Client: The target is a bacterial outer membrane protein assembly factor BamE domain-containing protein. The site mixes greasy and aromatic side chains with lysines and polar loops. How does a nanobody cover the nonpolar parts while satisfying the polar ones?

The target sequence is: MVSTLTILTFYPSCTTAQDDEILMLQKKISELENRIKELEGILMIYKEPEKILSETGQGWQNKKNWRSLKPGMTEEQVRAVLGEPIKRINGIKTLWYYPNIFSSYVSFDENGRLTMWNEP

The starting nanobody is: QVQLQESGGGLVQPGGSLRLSCAASGSFRYIWFMGWYRQAPGKQREQVATIFDDGDTIYADSVKGRFTISRDNAKNTVYLQMNSLKPEDTAVYYCNALASLSDDKLEFSWGQGTQVTVSS

Co-folded model of the target and the binder:
Amino acid sequence: MVSTLTILTFYPSCTTAQDDEILMLQKKISELENRIKELEGILMIYKEPEKILSETGQGWQNKKNWRSLKPGMTEEQVRAVLGEPIKRINGIKTLWYYPNIFSSYVSFDENGRLTMWNEP
Amino acid sequence: QVQLQESGGGLVQPGGSLRLSCAASGSFRYIWFMGWYRQAPGKQREQVATIFDDGDTIYADSVKGRFTISRDNAKNTVYLQMNSLKPEDTAVYYCNALASLSDDKLEFSWGQGTQVTVSS
């Protein structure tokens, strides 16, 4: 948990050059804190893309999610890991399609249980 | 197993057109989808166009309105008509397919690729 600097004490009614310098420094500190927070947000997205992709329903773009699949998972469980497929093929076989290079499909048996997919 | 052979690549000026072909051959019972991916130098391979057994199609946003995928089921061949070509379309284009080899076996296959160069 990162401590936030509160806008604590400025010295009201004080107009000395030292008080003005303190106020300017406090303003600069606040600006730098905002910049740090912004950069930390960007870094979090860069360092943990798999978590963000799962939470936005685009988990299929992350190789780790494909490696976490197990035979027998339900459609709901696969959807929670990979997200909505771009295309569903329903017929003799049930197949879900995702447009990526390392794994493009998952298949389900007649009971809706995961059977086959490519692992990266 | 499944063999994919691309053809039709070449050098073309910006604004020009090319038509790629991909023929599937070998031992398989059914093709669930076929499509095209491309890889530019220094970039990851990306989806371009996919056609499914029901005739539905999916295009990358960058090629919508310019590229058209079609197929000839009698020849197990898909075509990619590429119009209004741009320098950023320069890449090696790979055909892929998902086929059933038997009731319980699926094979996801790639071709060897064909070069498309759009130069001004």

Consultant: It needs to match shape and chemistry patch by patch. All structures and binding effects here come from computation, not measurement. Numbering runs sequentially along each chain, with no antibody scheme. Every edit is in the binder, and the baseline is the best design so far.

Client: Does changing tryptophan 32 to phenylalanine enhance affinity over the starting design?

Consultant: Yes, predicted affinity is enhanced. In CDR1, Trp32 packs against the target's Ile89, Lys93 and Leu95. Phe32 keeps these and adds Ile92, which the binder's Tyr30 now reaches too, although its Leu98 loses Leu95. The smaller ring seems to fit this greasy patch better. This mutant becomes the baseline.

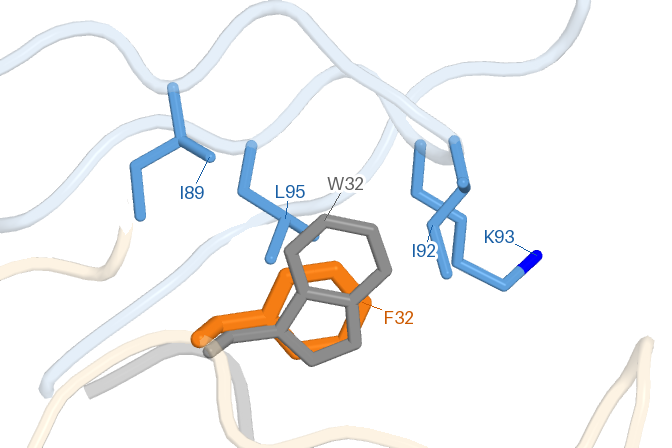
Tryptophan 32 to phenylalanine, with the old side chain gray, the new one orange, and target Ile89, Ile92, Lys93 and Leu95 blue. Dashes in these pictures mark polar contacts in a single prediction; the description keeps to bonds found in a majority of the models.

Client: Which way does affinity shift with tyrosine 30 to arginine plus phenylalanine 52 to leucine?

Consultant: Sharply downward, by prediction. In the baseline, Tyr30 covers target Ile92, and Phe52 in CDR2 lies against target Lys87, Ile89 and Tyr97. The mutant has no reliable pose. Losing two rings may remove too much packing, but I cannot divide the blame.

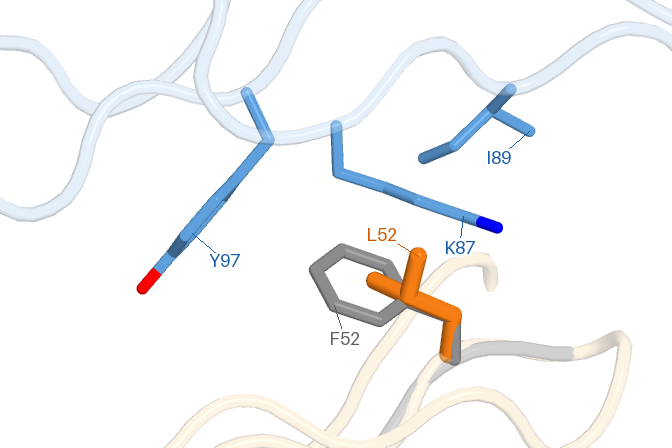
Phenylalanine 52 to leucine, overlaid on the earlier pose, with target Lys87, Ile89 and Tyr97.

Client: Where does a mutant with aspartate 56 to glutamate and leucine 106 to tyrosine land?

Consultant: Below the baseline in predicted affinity. Glu56 preserves the salt bridge to target Lys87. In CDR3, Tyr106 keeps the target's Tyr105 and Met116 but trades Lys93 for Leu95, while the binder's Phe32 loses Ile92 and Lys93. The bulkier ring may disturb that loop, though neither edit is isolated.

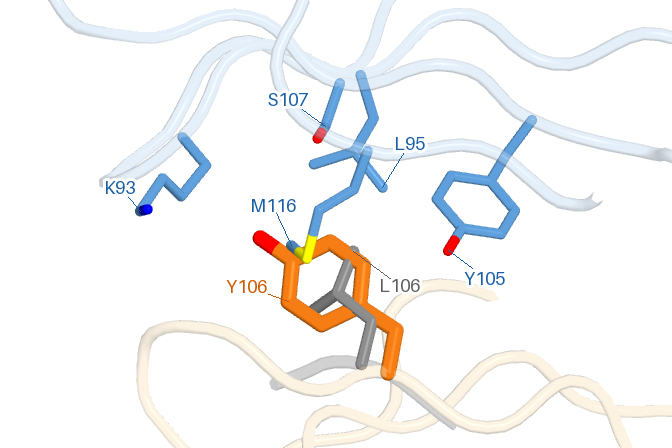
Leucine 106 to tyrosine, with target Lys93, Leu95, Tyr105, Ser107 and Met116.

Client: How would leucine 98 to glycine with aspartate 104 to asparagine change the interaction?

Consultant: It is predicted to weaken it greatly, leaving no trustworthy pose. The binder's Leu98 rests on target Tyr105, whereas its Asp104 only grazes Met116. Glycine removes a nonpolar side chain and could loosen CDR3, making it the likelier cause, but the lost charge may also matter.

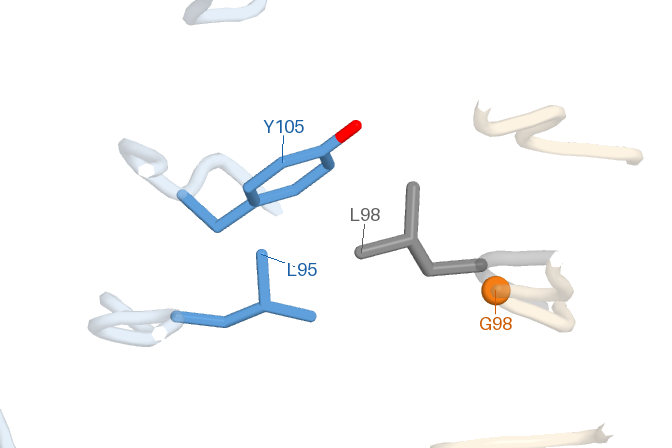
Leucine 98 to glycine, with target Leu95 and Tyr105.

Client: True or false: phenylalanine 32 to valine with phenylalanine 52 to arginine would outperform the baseline.

Consultant: False, it is expected to underperform badly, and no dependable pose emerges. The two rings normally share target Ile89 and cover its neighbors. Valine has less reach, and arginine would bring positive charge near target Lys87. Either could be damaging.

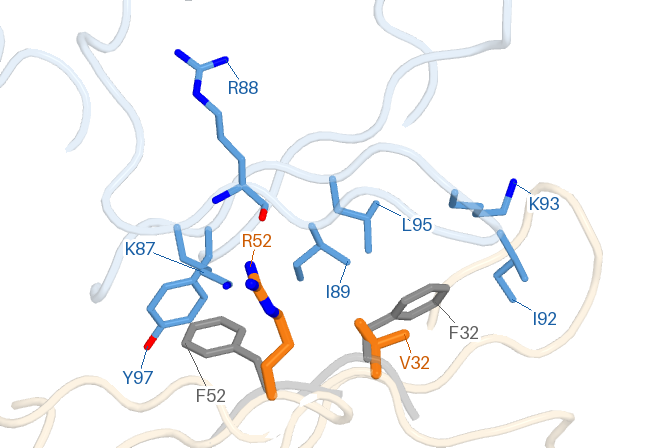
Phenylalanine 32 to valine and phenylalanine 52 to arginine, overlaid on the earlier pose, with target Lys87, Ile89, Ile92, Lys93, Leu95 and Tyr97.

Client: Is affinity enhanced by tyrosine 30 to leucine together with isoleucine 58 to valine?

Consultant: No, the prediction is diminished affinity. Leu30 still meets target Ile92. In CDR2, Ile58 spans target Ile86 and Tyr97, but the shorter valine reaches only Ile86. That lost packing is a plausible cause, as is the missing ring at position 30.

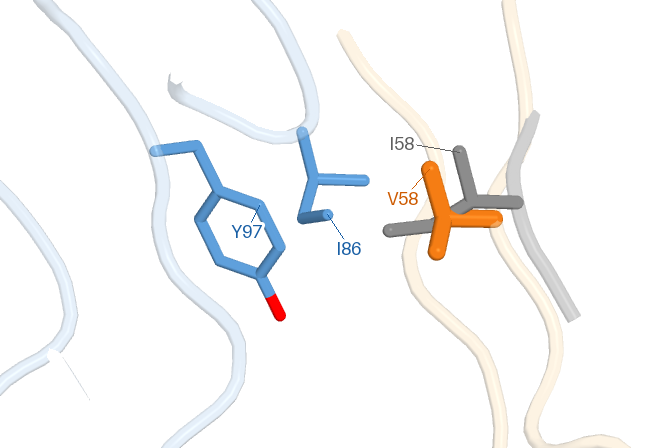
Isoleucine 58 to valine, with target Ile86 and Tyr97.

Client: Predict the direction for tyrosine 30 to arginine plus phenylalanine 33 to tyrosine.

Consultant: Downward; affinity likely drops. Tyr33 stays against target Tyr97, and its hydroxyl adds a hydrogen bond to Ser104. However, Arg30 leaves target Ile92 and merely brushes Ile89 and Asn90. The binder's Phe32 loses Ile92 and Lys93, and its Leu106 also loses Lys93. The new bond apparently cannot repay that.

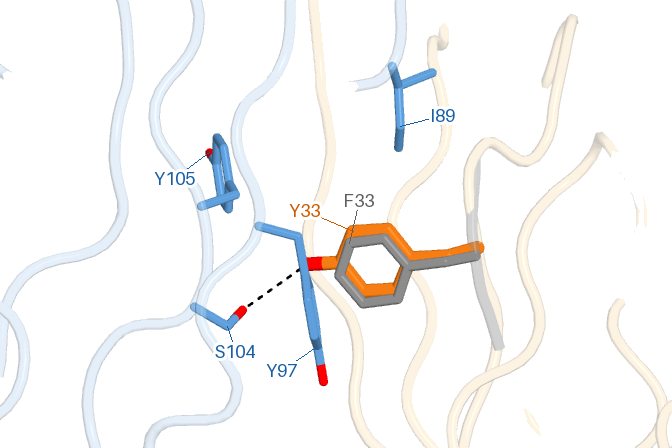
Phenylalanine 33 to tyrosine, with target Ile89, Tyr97, Ser104 and Tyr105.

Client: Where does leucine 98 to isoleucine land on its own?

Consultant: Below the baseline, as modelled. Ile98 retains target Tyr105 and adds Leu95, so the contacts do not explain the decline. Branching nearer the backbone may be awkward in these particular surroundings.

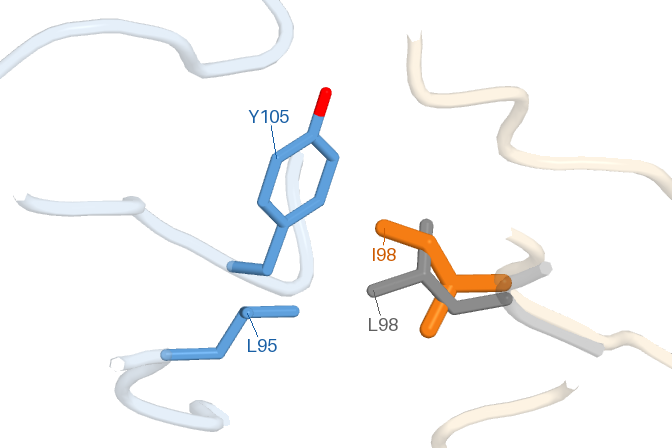
Leucine 98 to isoleucine, with target Leu95 and Tyr105.

Client: What would arginine 29 to leucine do to the interaction?

Consultant: It likely wouldn't change it. Neither side chain makes lasting contact with the target from this CDR1 position, which presumably explains the indifference to charge. The baseline keeps Arg29.

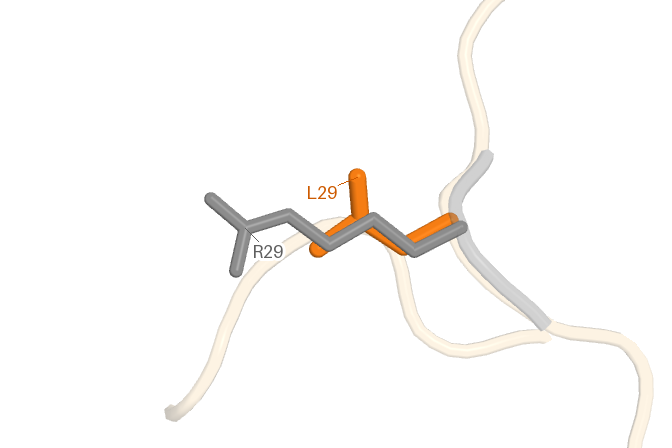
Arginine 29 to leucine, with no target residue close enough to draw.

Client: True or false: tyrosine 30 to arginine with phenylalanine 33 to leucine would beat the baseline.

Consultant: False, it is predicted to underperform. Leu33 still packs on target Tyr97, and the binder's Tyr37 and Asn96 gain hydrogen bonds to Ser103. But Arg30 again abandons target Ile92, and Phe32 loses Ile92 and Lys93. That recurring pattern suggests arginine suits this hydrophobic loop poorly, though it always comes with another edit.

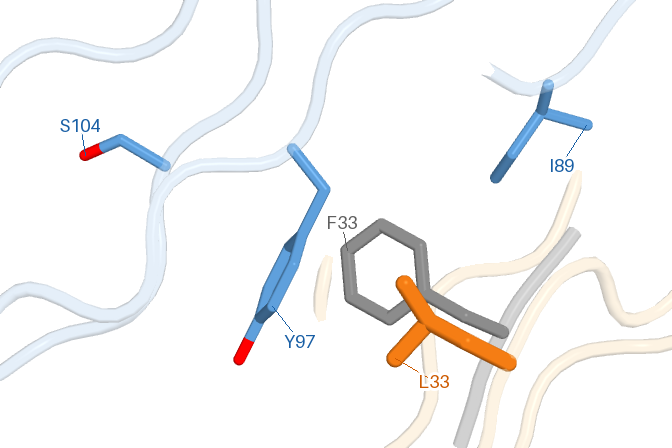
Phenylalanine 33 to leucine, with target Ile89, Tyr97 and Ser104.

Client: Do phenylalanine 33 to methionine and phenylalanine 108 to asparagine together enhance affinity?

Consultant: Yes, computed affinity is enhanced. Met33 maintains the packing on target Tyr97. In CDR3, Phe108 lies against target Ser104, whereas Asn108 hydrogen-bonds to the backbone of Ser103. The framework adjusts too: Tyr37 bonds to target Ser103, and Arg45 swaps packing on target Ile101 for a bond to its backbone. The binder's Thr50 loses its bond to Tyr97. Better polar pairing along this loop may explain the gain, but neither edit earns sole credit. Both enter the baseline.

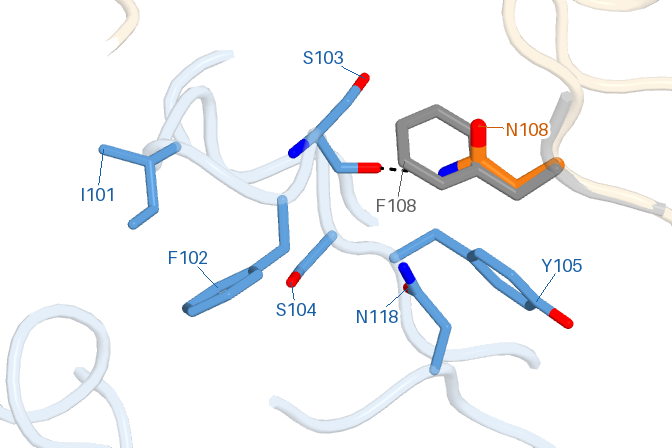
Phenylalanine 108 to asparagine, with target Ile101, Phe102, Ser103, Ser104, Tyr105 and Asn118.

Client: Which way does asparagine 108 to aspartate move affinity?

Consultant: Downward, and the predicted drop is large. Asp108 loses the backbone bond and only skims the target's Phe102, Ser103 and Asn118. The binder's Tyr37 loses its bond to the Asn100 backbone, and Phe32 slips from Ile92 and Lys93. Aspartate has nearly asparagine's shape but cannot donate a side-chain hydrogen bond, and its charge is probably costly to bury here.

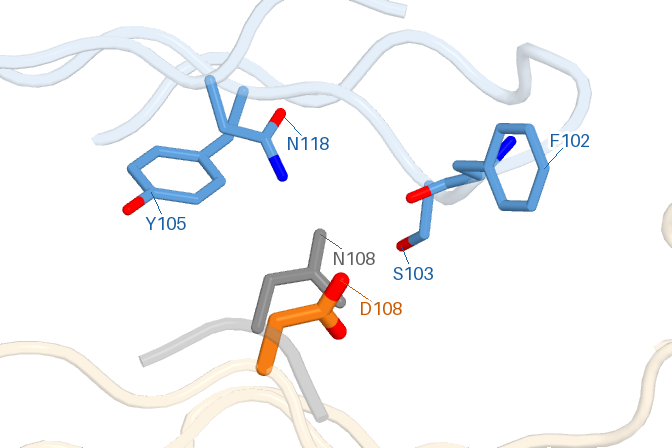
Asparagine 108 to aspartate, with target Phe102, Ser103, Tyr105 and Asn118.

Client: Where does isoleucine 58 to leucine combined with leucine 98 to isoleucine land?

Consultant: Above the baseline in predicted binding. Leu58 keeps target Ile86 and exchanges Tyr97 for Pro99, while Ile98 picks up Tyr97 alongside Tyr105. The binder's Tyr30 adds Gly91, and its Leu106 adds Leu95. Ile98 alone fared worse earlier, so its effect may depend on Leu58 or on the intervening Met33 and Asn108; Leu58 could also be carrying the gain. Both edits are kept.

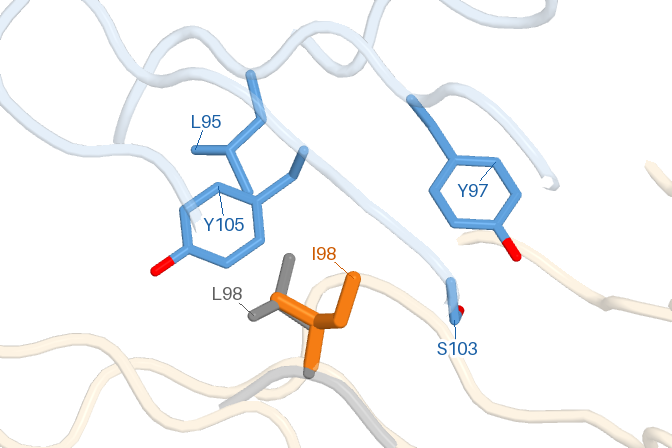
Leucine 98 to isoleucine, with target Leu95, Tyr97, Ser103 and Tyr105.

Client: How would phenylalanine 52 to tryptophan affect the interaction?

Consultant: It is expected to weaken it severely. Trp52 touches the same target residues, Lys87, Ile89 and Tyr97, but elsewhere the binder's Tyr30 loses Gly91, Phe32 loses Ile92 and Leu106 loses Leu95. The larger ring may wedge the surfaces apart. Given the leucine and arginine mutants, this spot seems particular about both size and chemistry.

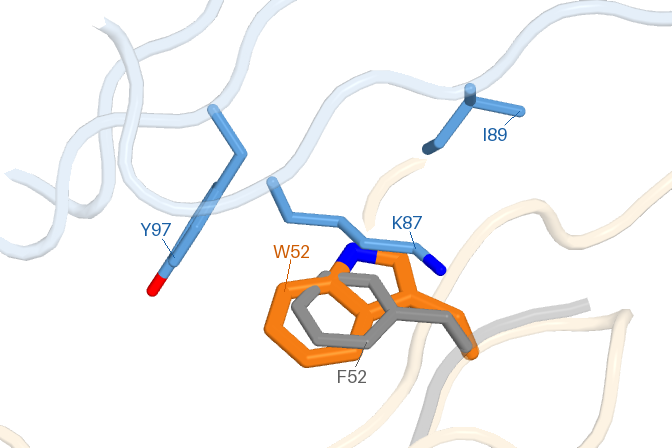
Phenylalanine 52 to tryptophan, with target Lys87, Ile89 and Tyr97.

Client: True or false: arginine 29 to leucine with aspartate 103 to glutamate would outperform the baseline.

Consultant: False, the two are predicted to roughly tie. Position 29 still has no stable contact. The binder's residue 103 bonds to target Lys93 through its own backbone, which glutamate can presumably do equally well. Neither edit is adopted.

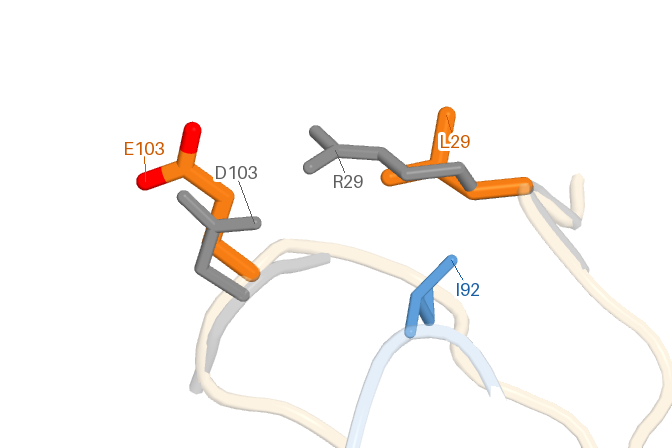
Aspartate 103 to glutamate and arginine 29 to leucine, with target Ile92.

Client: Does serine 100 to alanine plus leucine 101 to isoleucine enhance affinity?

Consultant: No, predicted affinity is comparable. In CDR3, serine and alanine alike scarcely reach target Ile92, and neither residue at position 101 settles against the target. These modest changes probably lie too far toward the rim to matter, and the baseline stands.

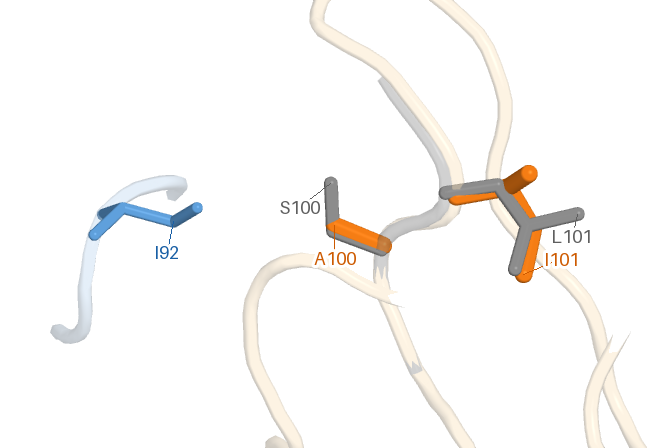
Serine 100 to alanine and leucine 101 to isoleucine, with target Ile92.

Client: Which design is best overall?

Consultant: The one carrying Phe32, Met33, Leu58, Ile98 and Asn108. Its modelled interface is confident, and it is predicted to bind far better than the starting design.

Its sequence is: QVQLQESGGGLVQPGGSLRLSCAASGSFRYIFMMGWYRQAPGKQREQVATIFDDGDTLYADSVKGRFTISRDNAKNTVYLQMNSLKPEDTAVYYCNAIASLSDDKLENSWGQGTQVTVSS

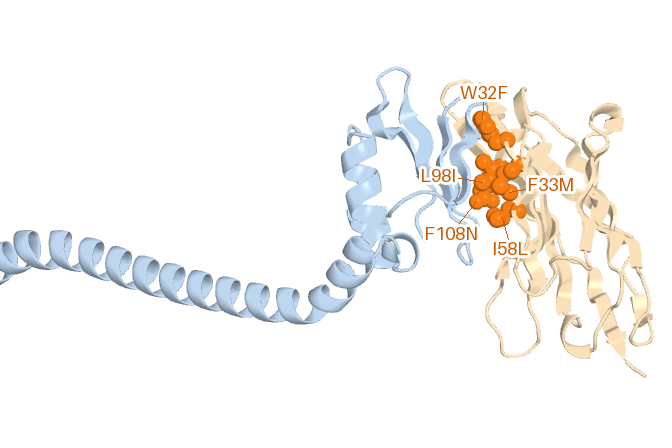
The final complex, with the target pale blue, the binder pale orange, and side chains that differ from the start as orange spheres.

Client: What does this target want from a binder?

Consultant: The predictions favor closely fitted nonpolar packing with polar partners beside it. Phenylalanine at binder positions 32 and 52, supported by Tyr30, covers the target's Ile89, Ile92, Leu95 and Tyr97. Medium-sized hydrophobic side chains at binder positions 33, 58, 98 and 106 spread over Ile86, Tyr97, Pro99, Tyr105 and Met116, and are best judged in combination. The binder's Asp54 and Asp56 pair with target Lys87. Its Tyr37, Arg45, Asn96 and Asn108 hydrogen-bond to the target loop from Asn100 to Ser103, with a neutral amide favored at 108.

The clearest things to avoid are tryptophan at binder positions 32 or 52 and aspartate at 108. Paired edits also caution against arginine at 30 or 52, tyrosine at 106, and smaller side chains at 32, 52, 58 or 98. The changes at binder positions 29, 100, 101 and 103 make little predicted difference.